Substitutions in a nanobody designed against RelE

The target is the addiction module toxin RelE from the Parcubacteria group: MNMLNVVYYVRSADGISPIKEDLEKIKKDSIKAKIKAAIAHVAERNGRASYVISKNIRGFHFSEIRIKFPRNLYRVLYFIWRDRKLILLHMFVKQEGEETPVKELSAAEKRYADFISHANSY

The starting nanobody, numbered sequentially along the chain like the target: QVQLQESGGGLVQPGGSLRLSCTASESFLNVFSVGWYRQISGKERELVARISIYFDDTDYSDSVKGRFTITRDNTKNTVYLQMNSLKRGDTAVYYCNARGWVGWELGEIWGQGTQVTVSS

This is the structural model for those sequences.
Amino acid sequence: MNMLNVVYYVRSADGISPIKEDLEKIKKDSIKAKIKAAIAHVAERNGRASYVISKNIRGFHFSEIRIKFPRNLYRVLYFIWRDRKLILLHMFVKQEGEETPVKELSAAEKRYADFISHANSY
Amino acid sequence: QVQLQESGGGLVQPGGSLRLSCTASESFLNVFSVGWYRQISGKERELVARISIYFDDTDYSDSVKGRFTITRDNTKNTVYLQMNSLKRGDTAVYYCNARGWVGWELGEIWGQGTQVTVSS
């Protein structure tokens, strides 16, 4: 099997996955399908998908998957763990052309640090 | 449940051509990519070609680049493998593979396979 395993970040404190809850709340099937397709594409390419879909974020240990819609852009922040797992940290929506809000990067950084603190439980 | 039906295999001379088809039983799948694999007798199953349903991206093994072409027909839920300039080393059972989501977990399904034999 050449595909990375998709894994959802869980909080060490309670075992709840905030990213999975956010993904499950997506109401529109077409939005959900496109986000799923983008995540799967990155997993199939071992985290090295086209630059149109995925980019590293300068200064951070994680990258972003970009999913475009007419009015907005979904971003899924992730990293590759031990070359086997695609760890999903955080999802947010922004208008195209805007810089990534600092609060979203901070949230992902806190989750990354929490993941590292209990990585063996994954 | 999605099922995959392969067709188009057979016996062909070296230098000849075949077109394999893979048709899904239902049109509303969570499938995000479809690929062709082959198993040469005595070897492990290997990727031949794969196409992304959403991003129209293709991937070919080096052994088939320039000779094989994977394409998709949305109106028929069908993926094709056009195999040109066939060689004896292409003799194998060819399998269709579909990858999709079951909820938020990745999965895959396989067809039963179709024999391709390249022999004079």
């Amino acid at each position: 099997m050449n595909m990375l395993n998709v894994v959802y970040y869980v909080r060490s404190a309670d075992g709840i996955s905030p990213i999975k809850e956010d993904l499950e709340k997506i109401k529109k099937d077409s939005i959900k399908a496109k986000i799923k397709a983008a995540i799967a594409h990155v997993a199939e390419r071992n985290g090295r998908a086209s630059y149109v879909i995925s980019k590293n974020i300068r200064g951070f240990h994680f990258s972003e998957i970009r999913i475009k819609f007419p009015r907005n852009l979904y971003r899924v922040l992730y990293f590759i763990w031990r070359d086997r797992k695609l760890i999903l940290l955080h999802m947010f929506v922004k208008q195209e052309g805007e810089e990534t809000p600092v609060k979203e990067l901070s949230a992902a950084e806190k989750r990354y640090a929490d993941f590292i603190s209990h990585a063996n439980s994954y | 449940q999605v099922q995959l039906q392969e067709s188009g295999g057979g016996l062909v001379q070296p230098g000849g051509s075949l077109r394999l088809s893979c048709t899904a039983s239902e049109s509303f799948l969570n499938v995000f990519s479809v690929g062709w694999y082959r198993q040469i007798s005595g070897k492990e199953r290997e990727l031949v070609a794969r196409i992304s349903i959403y991003f129209d991206d293709t991937d070919y093994s080096d052994s088939v680049k320039g000779r094989f072409t994977i394409t998709r027909d949305n109106t028929k839920n069908t993926v094709y493998l056009q195999m040109n300039s066939l060689k004896r080393g292409d003799t194998a059972v060819y399998y269709c593979n579909a990858r999709g989501w079951v909820g938020w977990e990745l999965g895959e399904i396989w067809g039963q396979g179709t024999q391709v034999t390249v022999s004079s």

All structures and binding outcomes described here are computed rather than measured.

The first variant makes L106->V in the nanobody's CDR3, and predicted affinity increases. Leucine lies against target M3 and V6, whereas valine keeps only M3. The contacts don't explain the gain, though a compact, β-branched side chain may suit the loop better. This variant becomes the current lead.

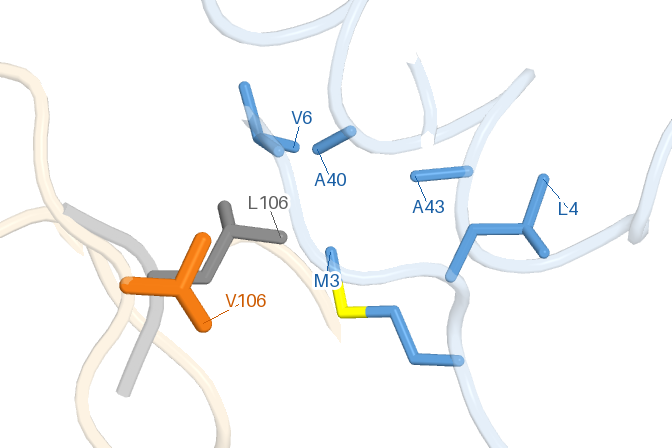
L106->V near target M3 and V6, with the old side chain in gray, the new one in orange and target residues in blue. Dashes in these pictures mark polar contacts in a single prediction; some don't hold up in repeat predictions, and the text doesn't count them.

Adding V31->L and V34->M in CDR1, together with D57->F in CDR2, is expected to help. Positions 31 and 34 make no lasting contact before or after. At 57, the aspartate's salt bridge to target R45 is traded for a ring that stays against H41 and reaches I53, plausibly covering more nonpolar surface. Nearby, binder F32 moves from target M3 to A37, and binder F55 from H41 to K34. The credit cannot be divided among the substitutions, and all three enter the current lead.

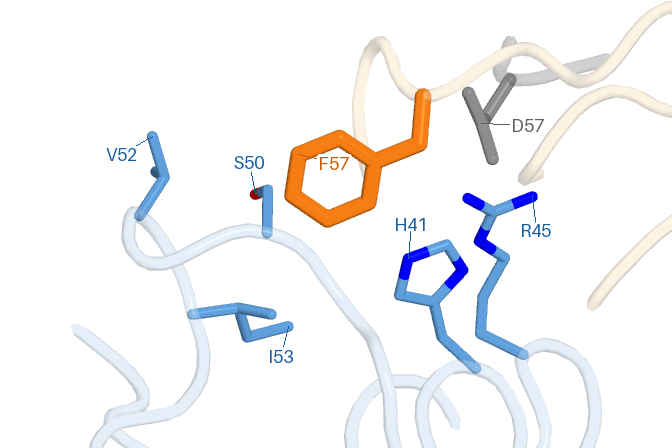
D57->F with target H41, R45 and I53.

Next come D56->P in CDR2 and G100->V and G107->S in CDR3, which are predicted to be helpful together. None of these positions steadily touches the target, although binder L29 gains contact with target D29 and binder Y37 leaves M1. Introducing proline and replacing glycines both restrict the backbone, so the benefit may come from stiffer loops. All three are carried forward.

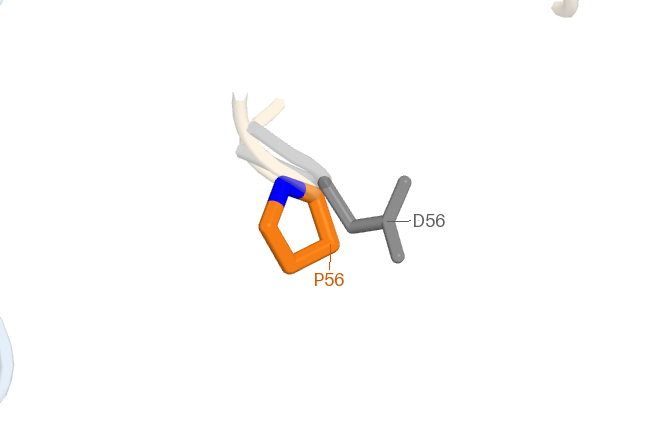
D56->P, with no target residue close enough to be drawn.

With L29->Y and S33->P in CDR1 and Y54->L in CDR2, predicted affinity decreases sharply. The pose shifts, and Y29 has no stable contact where leucine met target D29. P33 lies against target M3 and E44 but lacks the hydroxyl for serine's hydrogen bond to E44, and binder R50 loses its salt bridge to that glutamate. L54 only grazes target A37, where tyrosine covered A33, K34 and A37. Any of these losses could matter, and the current lead stays.

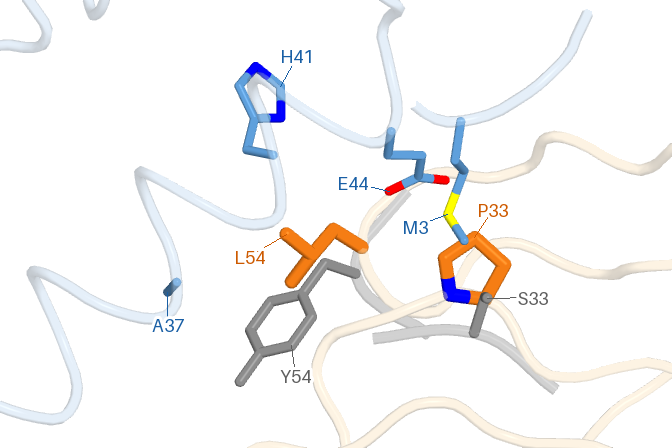
Y54->L and S33->P with target M3, A37, H41 and E44, the old binder superposed on the new pose.

Combining F32->I in CDR1, Y54->F in CDR2 and W101->D in CDR3 is expected to hurt badly. I32 and F54 keep their predecessors' contacts, so suspicion falls on 101. Tryptophan there rests on target V6, K36 and A40 and hydrogen-bonds to the K36 backbone. Aspartate forms a salt bridge with K36 but gives up that hydrogen bond, V6 and A40, probably a poor trade in a largely nonpolar site. Binder W104 also loses its backbone hydrogen bond to target Y8. The variant is dropped.

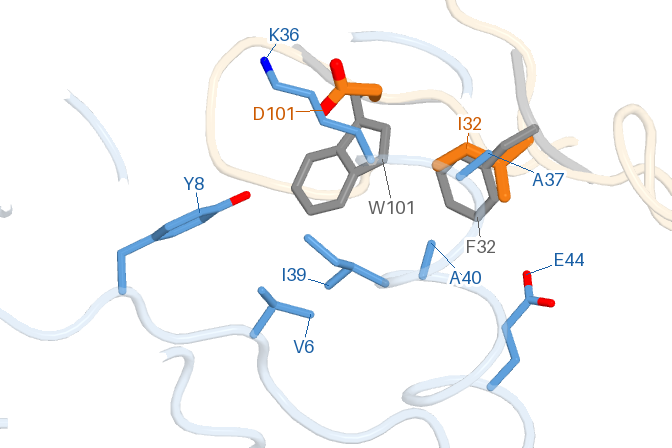
W101->D and F32->I with target V6, K36, A37 and A40.

A variant carrying S33->K in CDR1 with W101->Y and G103->D in CDR3 is predicted to be very harmful and is set aside. K33 forms a salt bridge to target E44 and a hydrogen bond to H41, but binder R50 loses its own bridge to E44, suggesting that the positive charges compete. Y101 touches target M3 and A40, without tryptophan's hold on V6 and K36. D103 has no lasting contact where glycine's backbone bonded to K36, so both CDR3 hydrogen bonds to that lysine are gone.

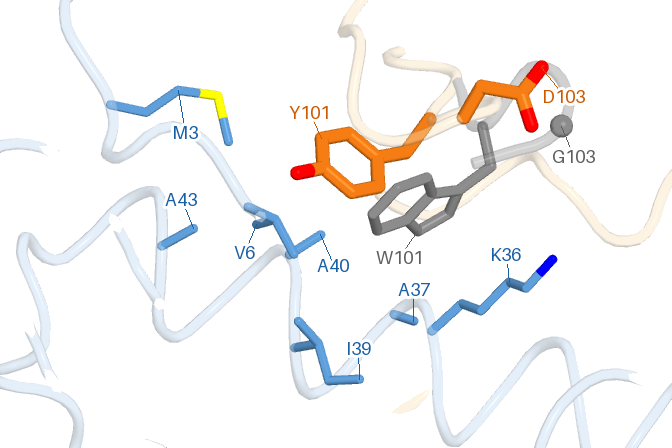
W101->Y and G103->D with target M3, V6, K36 and A40.

On its own, F55->Y in CDR2 is expected to hurt. Phenylalanine sits against target K34, A37, A38 and I53, while tyrosine keeps A37 and I53 and exchanges the others for H41. The added hydroxyl presumably fits poorly on this mostly nonpolar patch and displaces the ring. Binder Y54 also slips off target A33, and binder F32 off A37. The current lead retains F55.

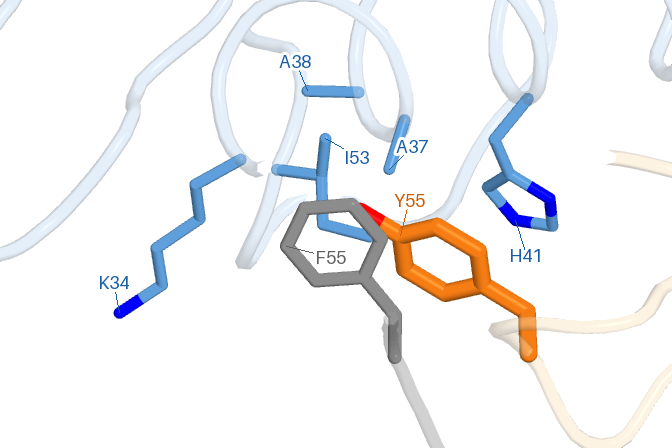
F55->Y with target K34, A37, A38, H41 and I53.

When Y54->L is made alone in CDR2, predicted affinity falls steeply. Leucine reaches only target A37, losing A33 and K34, and binder L29, F32 and F55 lose contacts along the same stretch of the target. A broad ring seems necessary to span the flat surface left by the helix's alanines. This substitution could therefore account for much of the predicted loss in the earlier variant that contained it. Y54 stays.

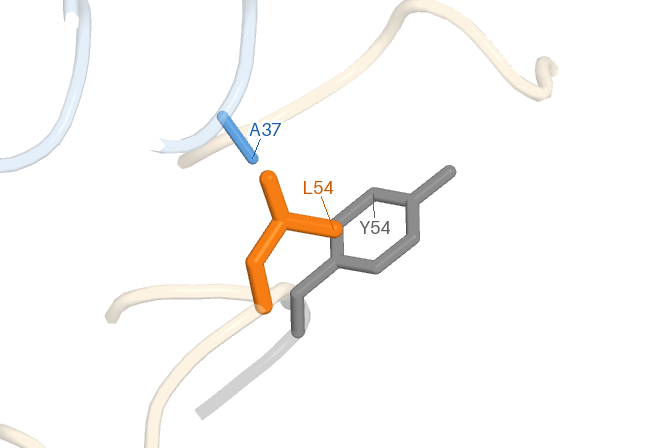
Y54->L beside target A37, the old binder superposed on the new pose.

F57->I in CDR2, joined by G103->L and W104->I in CDR3, is predicted to do substantial harm. I57 preserves contact with target H41 and I53 and adds V52, so the larger disruption appears to be in CDR3. L103 merely brushes target K36, losing glycine's backbone hydrogen bond. W104 reaches across target Y8, K20, L23 and E24 and bonds to Y8 through its backbone, whereas the smaller isoleucine touches just V6 and Y8, without that bond. The salt bridge from binder R50 to target E44 also goes. None of the three is kept.

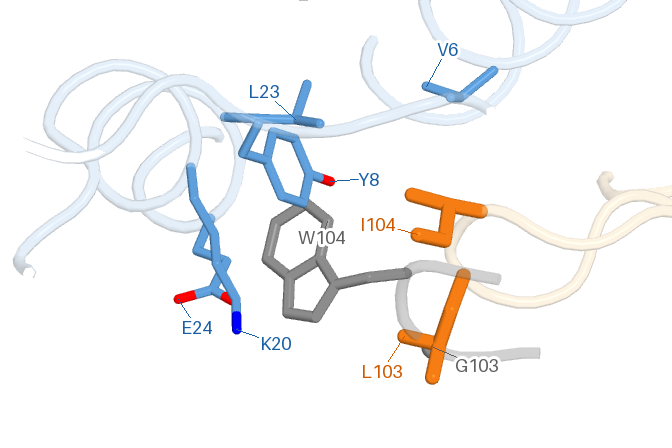
W104->I and G103->L with target V6, Y8, K20, L23 and E24.

The single CDR1 substitution L29->F leaves predicted affinity about where it was. The ring retains target D29 and extends to S30 and A33. This is a fairly polar edge of the site, where covering more surface may earn little. The current lead keeps leucine.

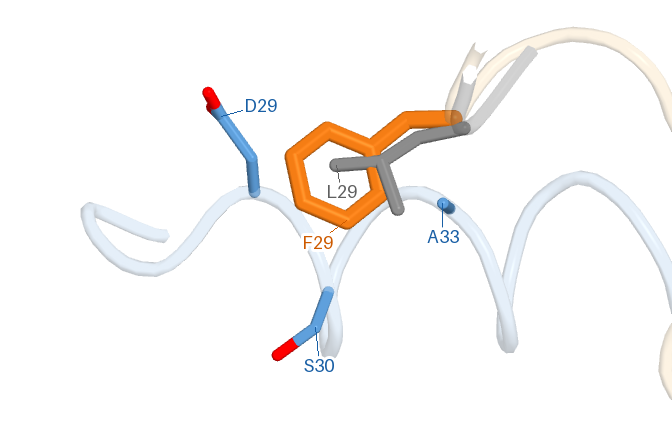
L29->F with target D29, S30 and A33.

Taking L29->F together with F32->G in CDR1 and V106->A in CDR3 is expected to hurt considerably. F29 now only skims target A33. Glycine at 32 all but vacates the surface of A37 and A40 that the ring covered, and A106 touches target V6 instead of M3. Binder W101 also loses A40 and its hydrogen bond to K36. Since L29->F alone is predicted to be harmless, the two truncations are the likelier cause, perhaps by leaving neighboring side chains unsupported. The current lead is unchanged.

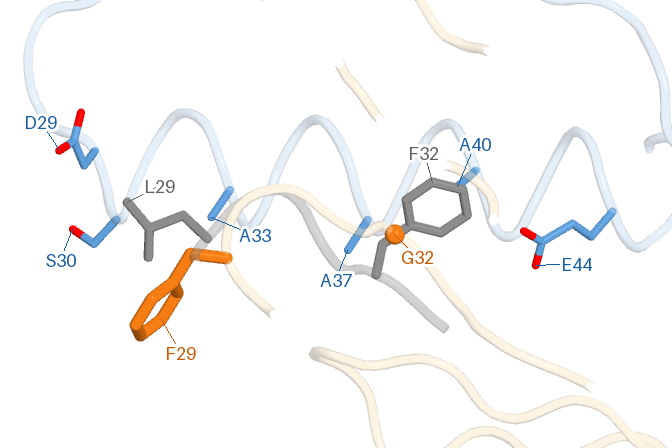
F32->G and L29->F with target D29, A33, A37 and A40.

Predicted affinity drops markedly with N30->R in CDR1, F57->G in CDR2 and W101->F in CDR3. Position 30 has no steady partner either way. G57 gives up target H41 and I53 for a glancing contact with R45. F101 keeps target K36 and A40 but misses V6, and it has no ring NH to donate to the K36 backbone. The changes at 57 and 101 are both plausible causes, and the variant is discarded.

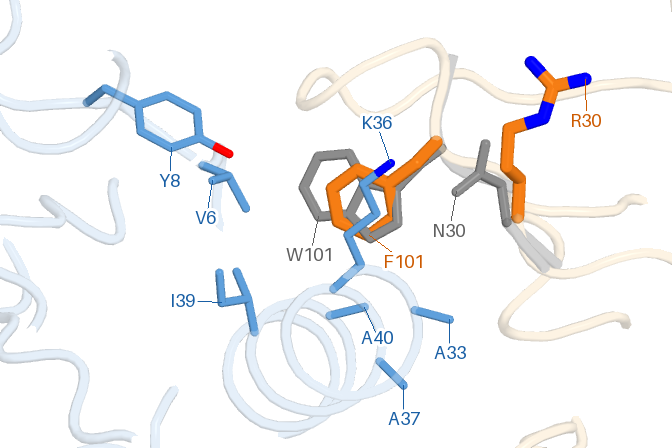
W101->F and N30->R with target V6, A33, K36 and A40.

R99->S, alone in CDR3, is predicted to be strongly harmful. Arginine lies along target M3 and E44 and forms a salt bridge with the glutamate, which the short, neutral serine scarcely reaches. Binder S33 loses its hydrogen bond to E44 as well, suggesting that the arginine organizes the polar network here. R99 remains in the current lead.

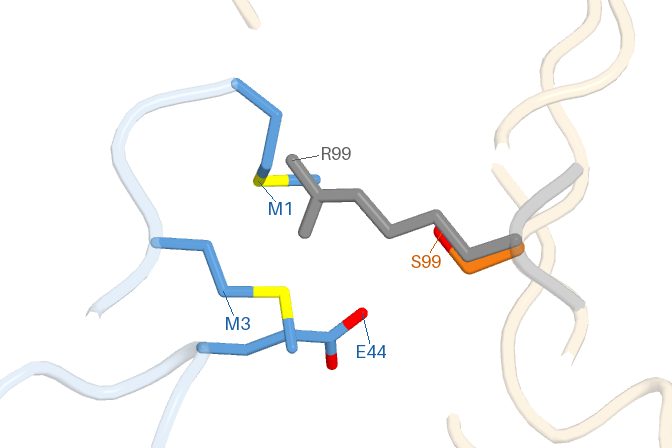
R99->S with target M1, M3 and E44.

For Y54->R and D59->Y in CDR2 with W104->E in CDR3, the prediction is a large decrease in affinity. R54 keeps target A33 and A37 but loses K34, whose positive charge may repel it. Y59 rests against target R45 without the aspartate's salt bridge. E104 still touches target Y8 and gains a salt bridge to K20, but loses L23, E24 and the backbone hydrogen bond to Y8. The new ion pair does not offset the combined losses, and these substitutions are not kept.

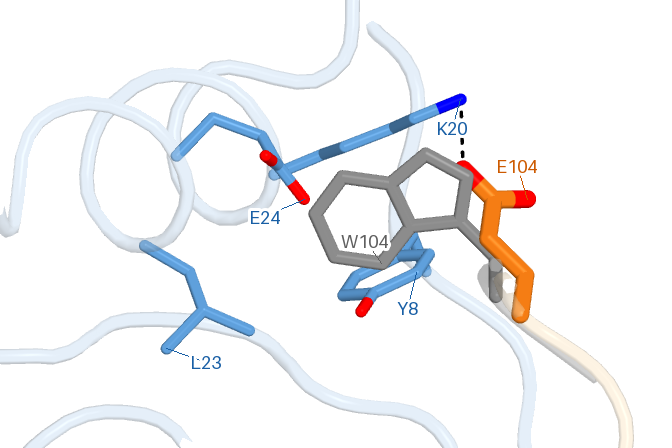
W104->E with target Y8, K20, L23 and E24.

Removing a CDR1 side chain with L29->G is expected to hurt. Glycine leaves target D29 and only brushes A33, while binder F57 loses target I53. With leucine and phenylalanine about equal, this position seems to benefit from some bulk, perhaps to steady the loop. L29 is retained.

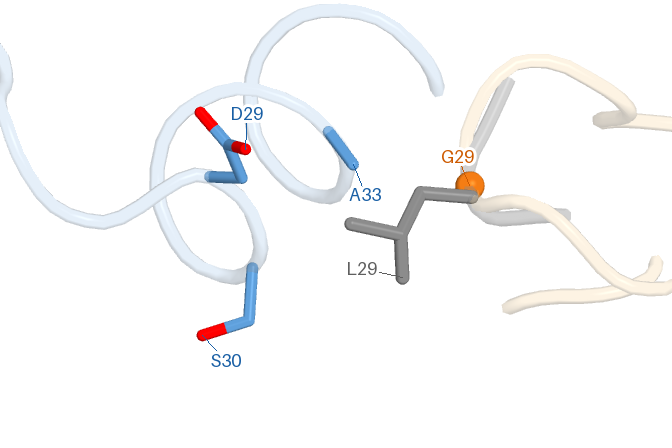
L29->G with target D29, S30 and A33.

The best design overall carries V31->L, V34->M, D56->P, D57->F, G100->V, L106->V and G107->S. Its modelled interface is confident, and it is predicted to bind far better than the starting nanobody.

Its sequence is: QVQLQESGGGLVQPGGSLRLSCTASESFLNLFSMGWYRQISGKERELVARISIYFPFTDYSDSVKGRFTITRDNTKNTVYLQMNSLKRGDTAVYYCNARVWVGWEVSEIWGQGTQVTVSS

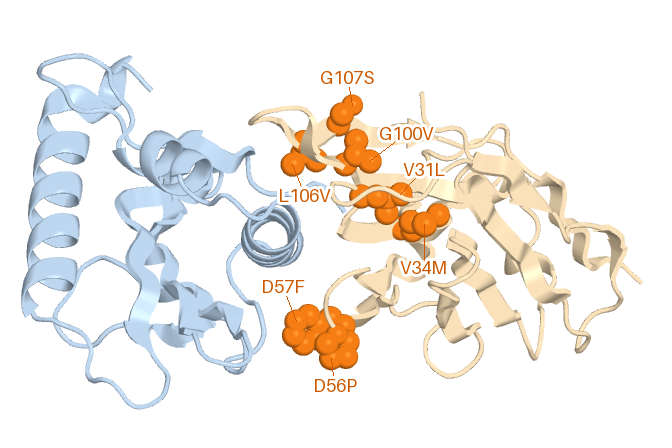
The final complex, with the target in pale blue, the binder in pale orange and side chains that differ from the start as orange spheres.

Against this target, the predictions favor aromatic rings along the alanine-rich helix: binder F32 over A37 and A40, Y54 over A33, K34 and A37, F55 over A38 and I53, and F57 beside H41. They favor a long positive side chain at binder 99 for target E44, accompanied by S33 and R50, while binder D59 pairs with target R45. In CDR3, they favor W101 and G103 hydrogen-bonding to target K36, W104 spanning Y8 and the helix bearing K20, L23 and E24, and valine at 106 against M3. Binder position 29 accepts leucine or phenylalanine, and less flexible loops may help.

The clearest things to avoid are leucine at 54, a hydroxyl on the ring at 55, serine at 99 and glycine at 29. The evidence for F32, F57, W101, G103 and W104 comes only from combined substitutions, but every variant that replaces one of them is predicted to bind much less well, even where the replacement makes a new salt bridge.